# Shaping a minibinder against a DUF1844 domain-containing protein

Let's begin with a methionine. It sat in a loop of our target, a bacterial DUF1844 domain-containing protein, flanked by an aspartate and a proline. That loop and the neighbouring helices formed the site for a 93-residue minibinder.

The target sequence: MSEEEQARIREEEAARRAAAAEAAAEARSTGPEAPLPEITFTAFIISLTSSAFIHLGDMPDPATGEIHKNLPLAKQTIDLLGLLREKTRNNLAEEEEKLFDHLLYDLRMRYVKETR

The starting binder: QDVTDQIFSFSRLLGRLTRRLKRKRSEETLREVFEELIEYLRDNGFDDLAELAEEVKDGSLENFDSLSDRDLKNIFRYFHEQFLYALAEKVQQ

Structure prediction before any mutation:
Amino acid sequence: MSEEEQARIREEEAARRAAAAEAAAEARSTGPEAPLPEITFTAFIISLTSSAFIHLGDMPDPATGEIHKNLPLAKQTIDLLGLLREKTRNNLAEEEEKLFDHLLYDLRMRYVKETR
Amino acid sequence: QDVTDQIFSFSRLLGRLTRRLKRKRSEETLREVFEELIEYLRDNGFDDLAELAEEVKDGSLENFDSLSDRDLKNIFRYFHEQFLYALAEKVQQ
Repeated sequence: MSEEEQARIREEEAARRAAAAEAAAEARSTGPEAPLPEITFTAFIISLTSSAFIHLGDMPDPATGEIHKNLPLAKQTIDLLGLLREKTRNNLAEEEEKLFDHLLYDLRMRYVKETR
Repeated sequence: QDVTDQIFSFSRLLGRLTRRLKRKRSEETLREVFEELIEYLRDNGFDDLAELAEEVKDGSLENFDSLSDRDLKNIFRYFHEQFLYALAEKVQQ
């Protein structure tokens, strides 16, 4: 193995380490320098749904691993999703409507189970 | 498959992994936790996110002694958000 080939391998390894360090720093970043993901309506609805399930106590907060039940907040989030469903009537793609209706149904069913 | 099932499945995984790290904070545990996360992502068709998790694993292990509890919380929150965006993208295709 030539010295030039060895130098190239070292440079590639250093670049991989730098990329890994950057990725790890990004993953732990919470400041204004953190990259913002592209927001779609579908991502927004799924995000709100996830938050509502966490407040229902049906799944843990993924950042803490703890169950943090908050039924008043869960109801508020579900009611917000219901309002959004009405405000978007006749303005969604068919797949968006099917997903939204499915998620709302699941949330409402679980809320009823938690309040029985 | 079902979006709700995938939301639950991933959130429960992250919750379990977070609790495991809180209980036994070591390089070995961090590696095992990331390997489980990566396997889940690959098994469920999130290969790009799995590759990102490989990078974050390597960078985090290299700086393990400087990671705080807040850093770890931020990392799991980050992957939760990335998963929800990836899931949304997958559903739209």

Every structure and binding outcome here was computed, and none was measured in an experiment. In the starting model, the binder's first helix ran past target Phe53 and along the loop carrying our methionine, Met59. Its fourth helix lay against target Ala43, Ile46 and Ser50, and its third faced the target helix around Ala23. A script chose the substitutions, making each mutant from the best design so far.

## Phe8Lys/Ser11Ala/Leu52Glu

Binder Phe8 had rested against target Phe53, Asp58, Met59 and Arg110. Its neighbour Ser11 had touched target Met59 and hydrogen-bonded to the Pro60 backbone, while Leu52, in the third helix, had grazed target Ala23.

With these substitutions predicted binding went up, and all three were carried forward. Lys8 stayed against target Phe53 and Met59 and formed a salt bridge with Asp58, despite the like charge of Arg110 nearby. Ala11 still met target Met59, and Glu52 paired with target Arg28. The new charge pairs may have helped, but the binder also shifted, so no substitution could take sole credit.

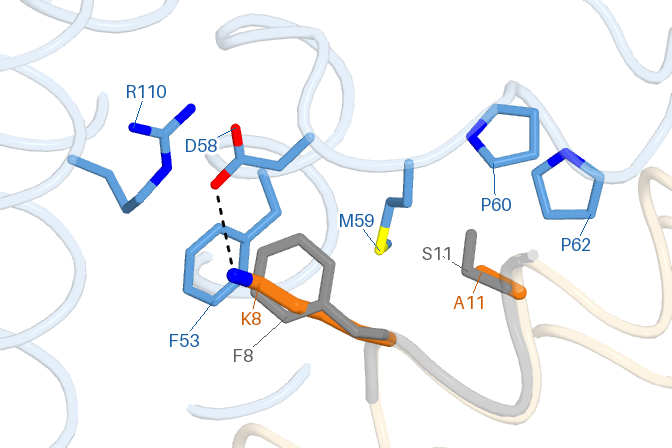
Phe8Lys/Ser11Ala near target Phe53, Asp58, Met59 and Arg110, with old side chains gray, new ones orange and target residues blue. In every panel, a dashed line is a polar contact in that particular model; the text counts only contacts that most of the models share.

## Arg12Glu/Glu81Asp

In the binder's first helix, Arg12 had hydrogen-bonded to the backbone of target Asp58. In its fourth, Glu81 had formed a salt bridge with target Arg17.

This pair left predicted binding about level with the best design so far, and was set aside. Glu12 only brushed the target loop, and Asp81 found no lasting partner. Apparently neither original interaction was essential.

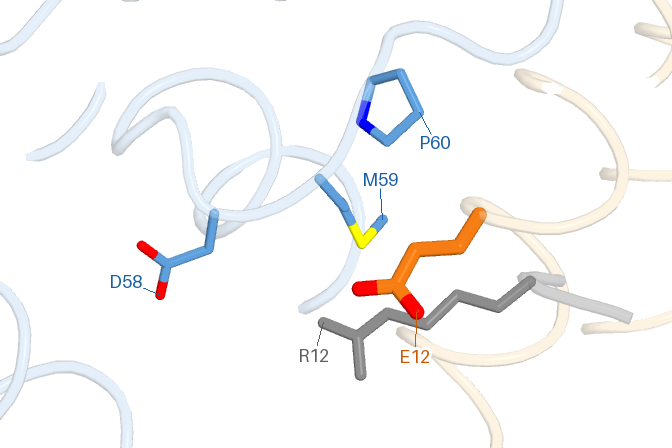
Arg12Glu beside target Asp58, Met59 and Pro60.

## Gly59Glu/Lys73Glu

Binder Gly59, in the third helix, had scarcely reached target Ala27, while Lys73, in the fourth, had leaned on target Ala63.

The mutant's modelled binding outperformed the best design so far, and both substitutions stayed. Glu59 made no stable contact, and Glu73 met the same target alanine, so the contacts did not explain the gain.

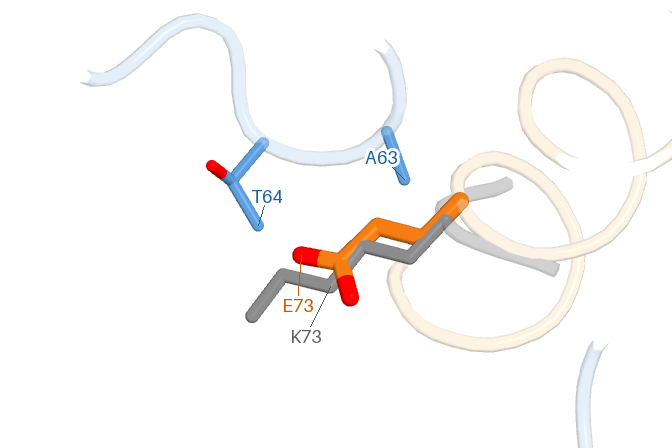
Lys73Glu beside target Ala63 and Thr64.

## Ala11Val/Leu14Asn/Asn74Ile

Along the binder's first helix, Ala11 had touched target Met59 and Leu14 had lain against target Pro62. Asn74, in the fourth helix, had no regular partner.

The predicted interaction lost a great deal of strength against the best design so far, and the mutant was dropped. Val11 still reached target Met59, but neither Asn14 nor Ile74 held a contact, and binder Arg77 left target Ala63. Leucine suits proline's nonpolar ring, so the shorter, polar asparagine was a plausible cause, though it was not tested alone.

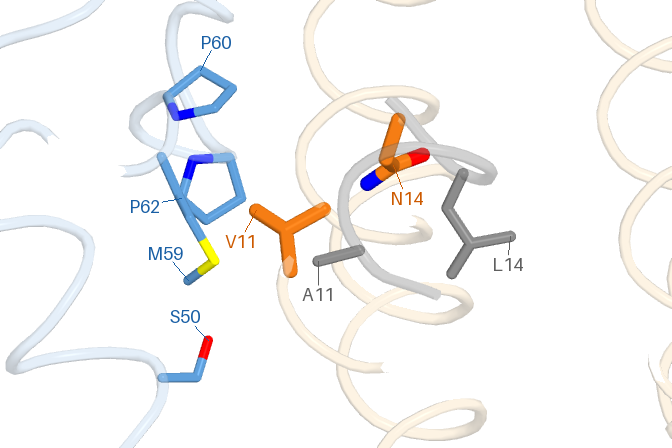
Ala11Val/Leu14Asn near target Ser50, Met59, Pro60 and Pro62.

## Thr4Ile/Glu59Lys

Early in the binder's first helix, Thr4 had touched target Phe53 and hydrogen-bonded to Asp106. The recently introduced Glu59 had no settled contact.

Here computed binding went up, and this became the best design so far. Ile4 gave up the hydrogen bond but nestled among target Phe53, His102, Leu103 and Asp106, while Lys59 reached target Ala27. A larger nonpolar side chain probably filled the patch around Phe53 better, although the lysine may have contributed too.

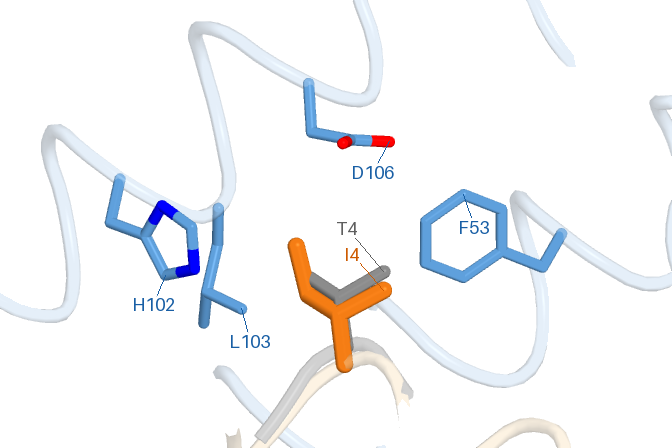
Thr4Ile among target Phe53, His102, Leu103 and Asp106.

## Asp2Glu/Leu14Lys

Binder Asp2, just ahead of the first helix, had hydrogen-bonded to target His102, and Leu14 had covered target Pro62.

These substitutions put predicted binding far below the best design so far, and were discarded. The binder could not be placed reliably, leaving no new contacts to interpret. A charge against the proline ring seemed a likelier problem than a slightly longer acid at position 2.

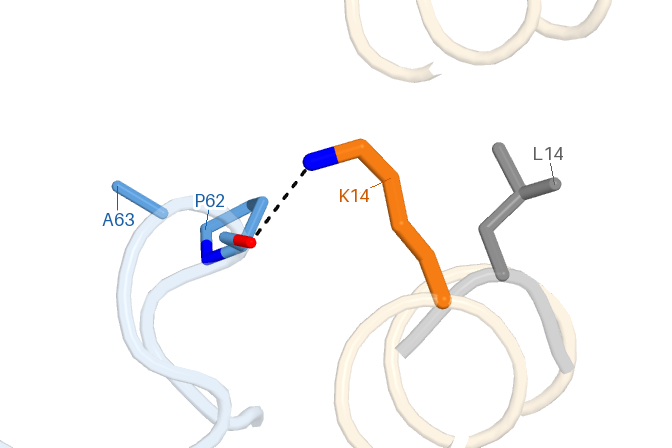
Leu14Lys with target Pro62 and Ala63.

## Arg12Tyr/Asn63Tyr

Binder Arg12 had bonded to the backbone of target Asp58, and Asn63, in the third helix, had rested on target Ala23.

The mutant's predicted binding roughly paralleled the best design so far, which stayed in place. Tyr12 kept the backbone hydrogen bond and spread over target Asp58, Met59 and Pro60, while Tyr63 covered target Ala20 and Ala23. Notice that the added contact brought no evident benefit, perhaps because these positions were peripheral.

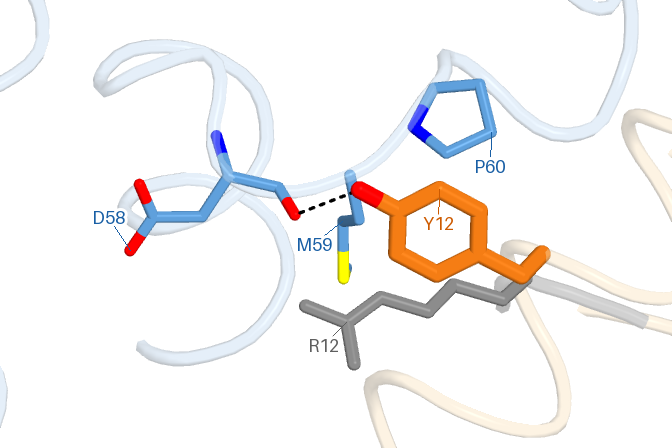
Arg12Tyr beside target Asp58, Met59 and Pro60.

## Asn63Asp/Ser66Asn

Both positions belonged to the binder's third helix, where Asn63 had met target Ala23 and Ser66 had met target Ala20.

The modelled interaction kept about the strength of the best design so far, and the pair was not adopted. Neither new side chain stayed in touch with the target, suggesting that these alanine contacts had contributed little.

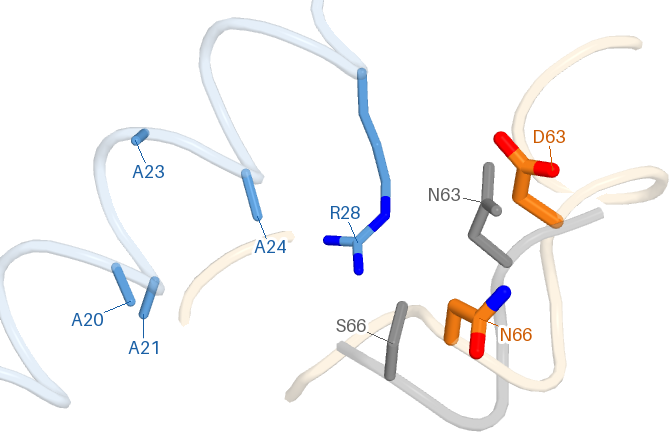
Asn63Asp/Ser66Asn opposite target Ala20, Ala23 and Ala24.

## Lys8Tyr/Ser66Ala

Binder Lys8 had lain along target Phe53 and Met59, pairing its charge with Asp58. Binder Ser66 had touched target Ala20.

With this pair predicted binding went down, so the best design so far stood. Tyr8 contacted the lysine's partners and hydrogen-bonded to target Asp58 and Arg110, and Ala66 still met target Ala20. One reading was that a neutral side chain's hydrogen bonds could not replace the salt bridge.

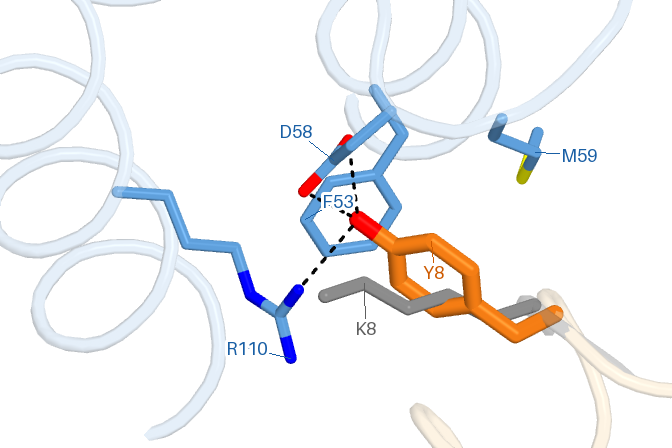
Lys8Tyr among target Phe53, Asp58, Met59 and Arg110.

## Glu52Arg/Leu67Tyr/Tyr85Leu

By now binder Glu52 only skimmed target Thr30 and Gly31. Leu67, in a binder loop, had touched target Ala24, and Tyr85, in the fourth helix, had sat against target Pro37, Ile39 and Ala43.

Together they left computed binding essentially flat against the best design so far, and none was kept. Arg52 hydrogen-bonded to the backbone of target Glu26, Tyr67 met target Ala20 and Ala23, and Leu85 hardly reached the former tyrosine's partners. Gains and losses may have cancelled, or all may have been small.

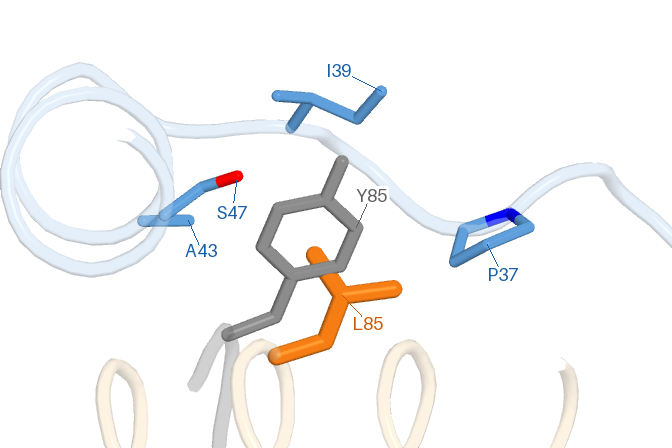
Tyr85Leu near target Pro37, Ile39 and Ala43.

## Leu14Phe/Thr18Leu/Asp71Ile

Binder Leu14 had rested on target Pro62. A helical turn along, Thr18 had hydrogen-bonded to that proline's backbone and touched target Thr64 and Gly65. Asp71, in the fourth helix, had grazed target Ala24 and Arg28.

In the prediction, this mutant underperformed the best design so far by a wide margin and was dropped. Phe14 made only glancing contact with target Pro62, Leu18 retained just target Thr64, and Ile71 had no stable partner. The binder shifted, and its Lys8 left target Met59. Leucine has no hydroxyl to donate a hydrogen bond and phenylalanine is bulky, so either could have spoiled the fit to the loop.

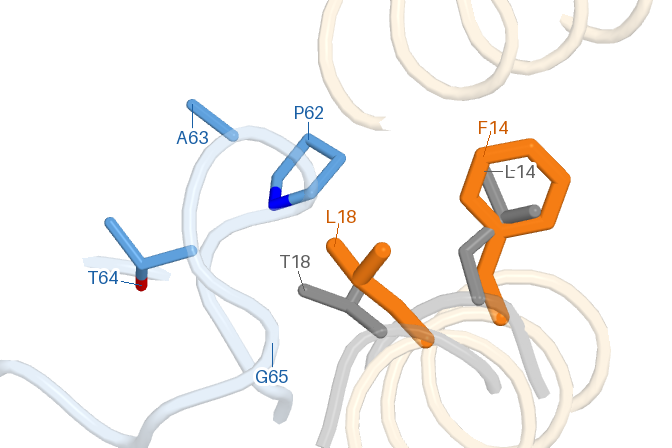
Leu14Phe/Thr18Leu along target Pro62, Ala63, Thr64 and Gly65.

## Tyr85Val/Gln92Ser

In the binder's fourth helix, Tyr85 had contacted target Pro37, Ile39 and Ala43, and Gln92 had hydrogen-bonded to target Thr40 and Thr42.

The predicted interaction was about as strong as that of the best design so far, which was retained. Val85 merely brushed target Ala43, as Ser92 did target Thr42. This end of the helix apparently mattered less than its contacts implied.

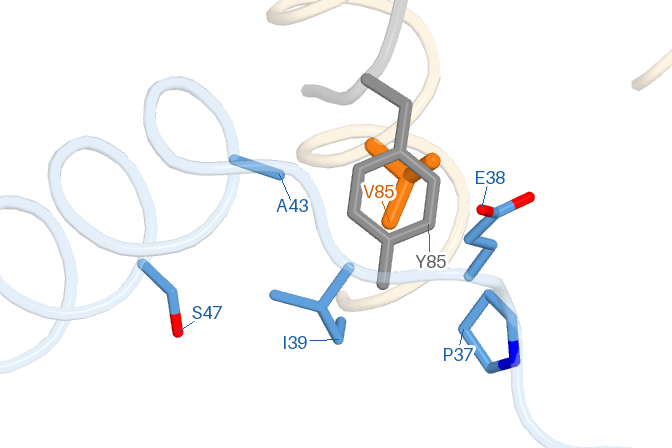
Tyr85Val near target Pro37, Ile39 and Ala43.

## Gly15Tyr/Asn63Ile/Gln92Leu

Gly15, in the binder's first helix, had sat just within reach of target Pro60, Pro62 and Gly65. Binder Asn63 had met target Ala23, and Gln92 had bonded to target Thr40 and Thr42.

Predicted binding went down sharply, and the substitutions were discarded. Tyr15 pressed against target Pro60 and Gly65, Ile63 lost touch, and Leu92 met target Thr42 and Glu96. The binder moved, and its Thr18 lost both its hydrogen bond and its other loop contacts. A large ring in place of glycine plausibly wedged helix and loop apart, though the other substitutions could not be excluded.

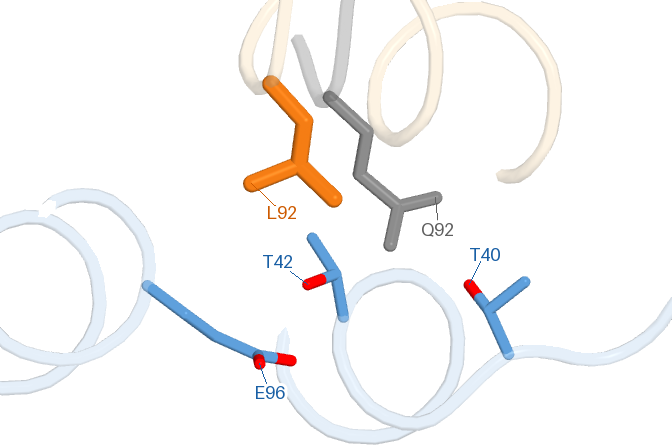
Gln92Leu beside target Thr40, Thr42 and Glu96.

## Arg19Lys/Ile75Phe

Binder Arg19, in the first helix, had hydrogen-bonded to the backbone of target Gly65. Ile75, in the fourth, had lightly touched target Arg28.

The pair left modelled binding near that of the best design so far and was not carried forward. Lys19 stayed against target Gly65 and traded the hydrogen bond for a salt bridge with target Glu66, possibly an even exchange. Phe75 found no consistent partner.

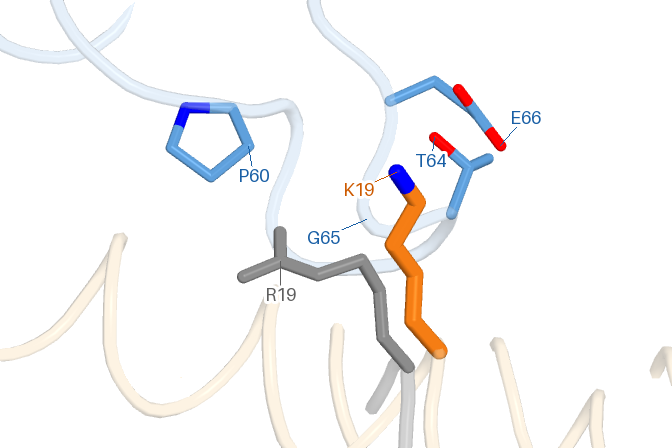
Arg19Lys near target Thr64, Gly65 and Glu66.

## Lys8Ala/Gln92Thr

Recall that binder Lys8 had spanned target Phe53, Asp58 and Met59, while Gln92 had bonded to target Thr40 and Thr42.

This mutant's computed binding fell far short of the best design so far, and it was dropped. Ala8 had no salt bridge and scarcely reached target Met59. Thr92 touched target Thr42 without hydrogen bonding. Since serine had been tolerated at 92, losing the lysine's charge and long nonpolar stem was the likelier cause.

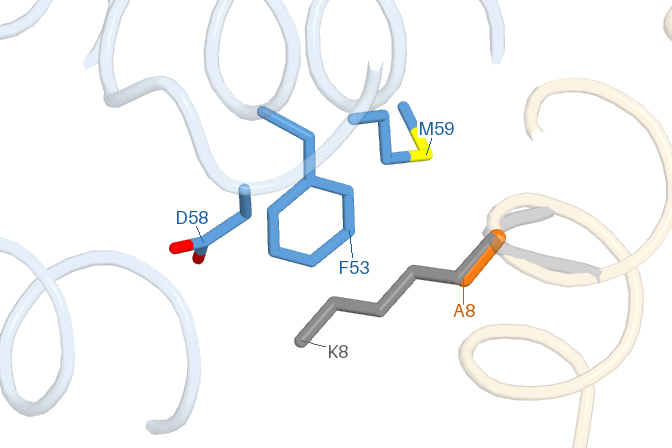
Lys8Ala opposite target Phe53, Asp58 and Met59.

## Ser66Pro/Gln92Ser

Binder Ser66 had rested on target Ala20, and Gln92 had made its hydrogen bonds to target Thr40 and Thr42.

The interaction was predicted to keep roughly the strength of the best design so far, which remained unchanged. Pro66 only grazed target Arg16, Ser92 only grazed target Thr42, and binder Arg19 lost its backbone hydrogen bond. Again, these outlying contacts seemed dispensable.

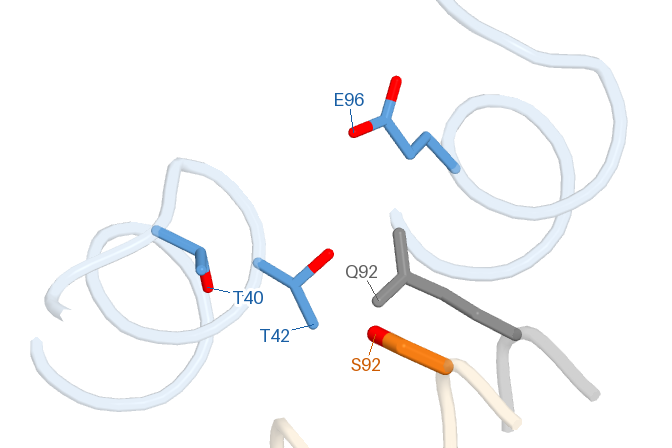
Gln92Ser beside target Thr40, Thr42 and Glu96.

## Lys8Tyr/Glu52Arg/Asp71Pro

Binder Lys8 had held its salt bridge to target Asp58. Binder Glu52 had skimmed target Thr30 and Gly31, as Asp71 had target Ala24 and Arg28.

With these three, predicted binding went down, and none was kept. Tyr8 again hydrogen-bonded to target Asp58 and Arg110, Arg52 brushed target Pro32 and Ala34, and Pro71 made no lasting contact. Proline can disturb a helix, but a repeat decline with Tyr8 in different company pointed toward the missing salt bridge.

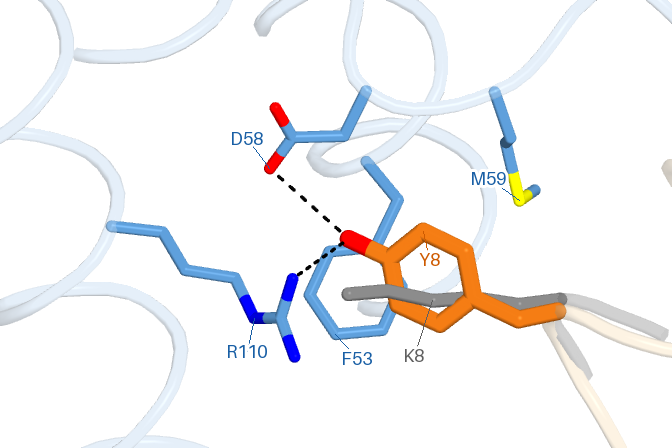
Lys8Tyr with target Phe53, Asp58, Met59 and Arg110.

## Thr4Ile/Phe8Lys/Ser11Ala/Leu52Glu/Gly59Lys/Lys73Glu

The best design overall carried these six substitutions. Its interface was modelled with confidence, and its predicted binding was far better than the starting binder's.

Its sequence: QDVIDQIKSFARLLGRLTRRLKRKRSEETLREVFEELIEYLRDNGFDDLAEEAEEVKDKSLENFDSLSDRDLENIFRYFHEQFLYALAEKVQQ

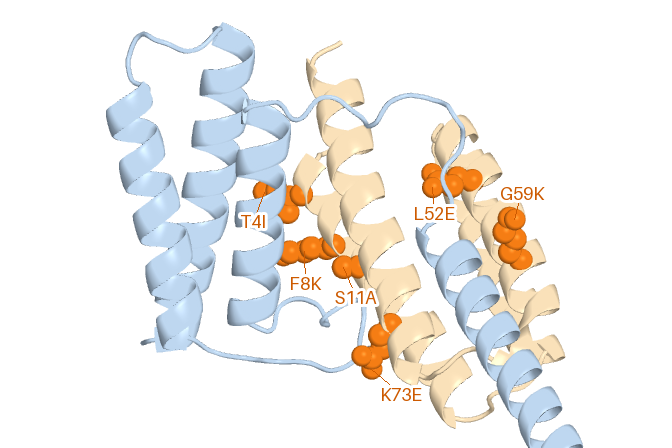
The whole final complex, with the target pale blue, the binder pale orange and side chains that differ from the start as orange spheres.

So what did this target want? Substitutions always came in groups, so the lessons remained inferences, but the predictions favored a first helix fitted closely to target Phe53 and the Met59 loop. On the binder, that meant a nonpolar isoleucine at 4 and a long, positive lysine at 8, able to lie along Phe53 and Met59 while pairing with target Asp58. It also meant a small residue at 11, leucine at 14 against target Pro62, glycine at 15 to leave room, and threonine at 18 to bond with the loop's backbone.

Binder Ile7, His80 and Leu84 covered the patch around target Ile46 and Ser50 but were never varied. Binder positions 12, 19, 63, 66, 85 and 92 each accepted some change without predicted gain. The predictions disfavored mutants with tyrosine or alanine at 8, a polar, charged or aromatic residue at 14, bulk at 15, or no hydroxyl at 18. Above all, they favored preserving the fit along the loop over adding contacts at the edges.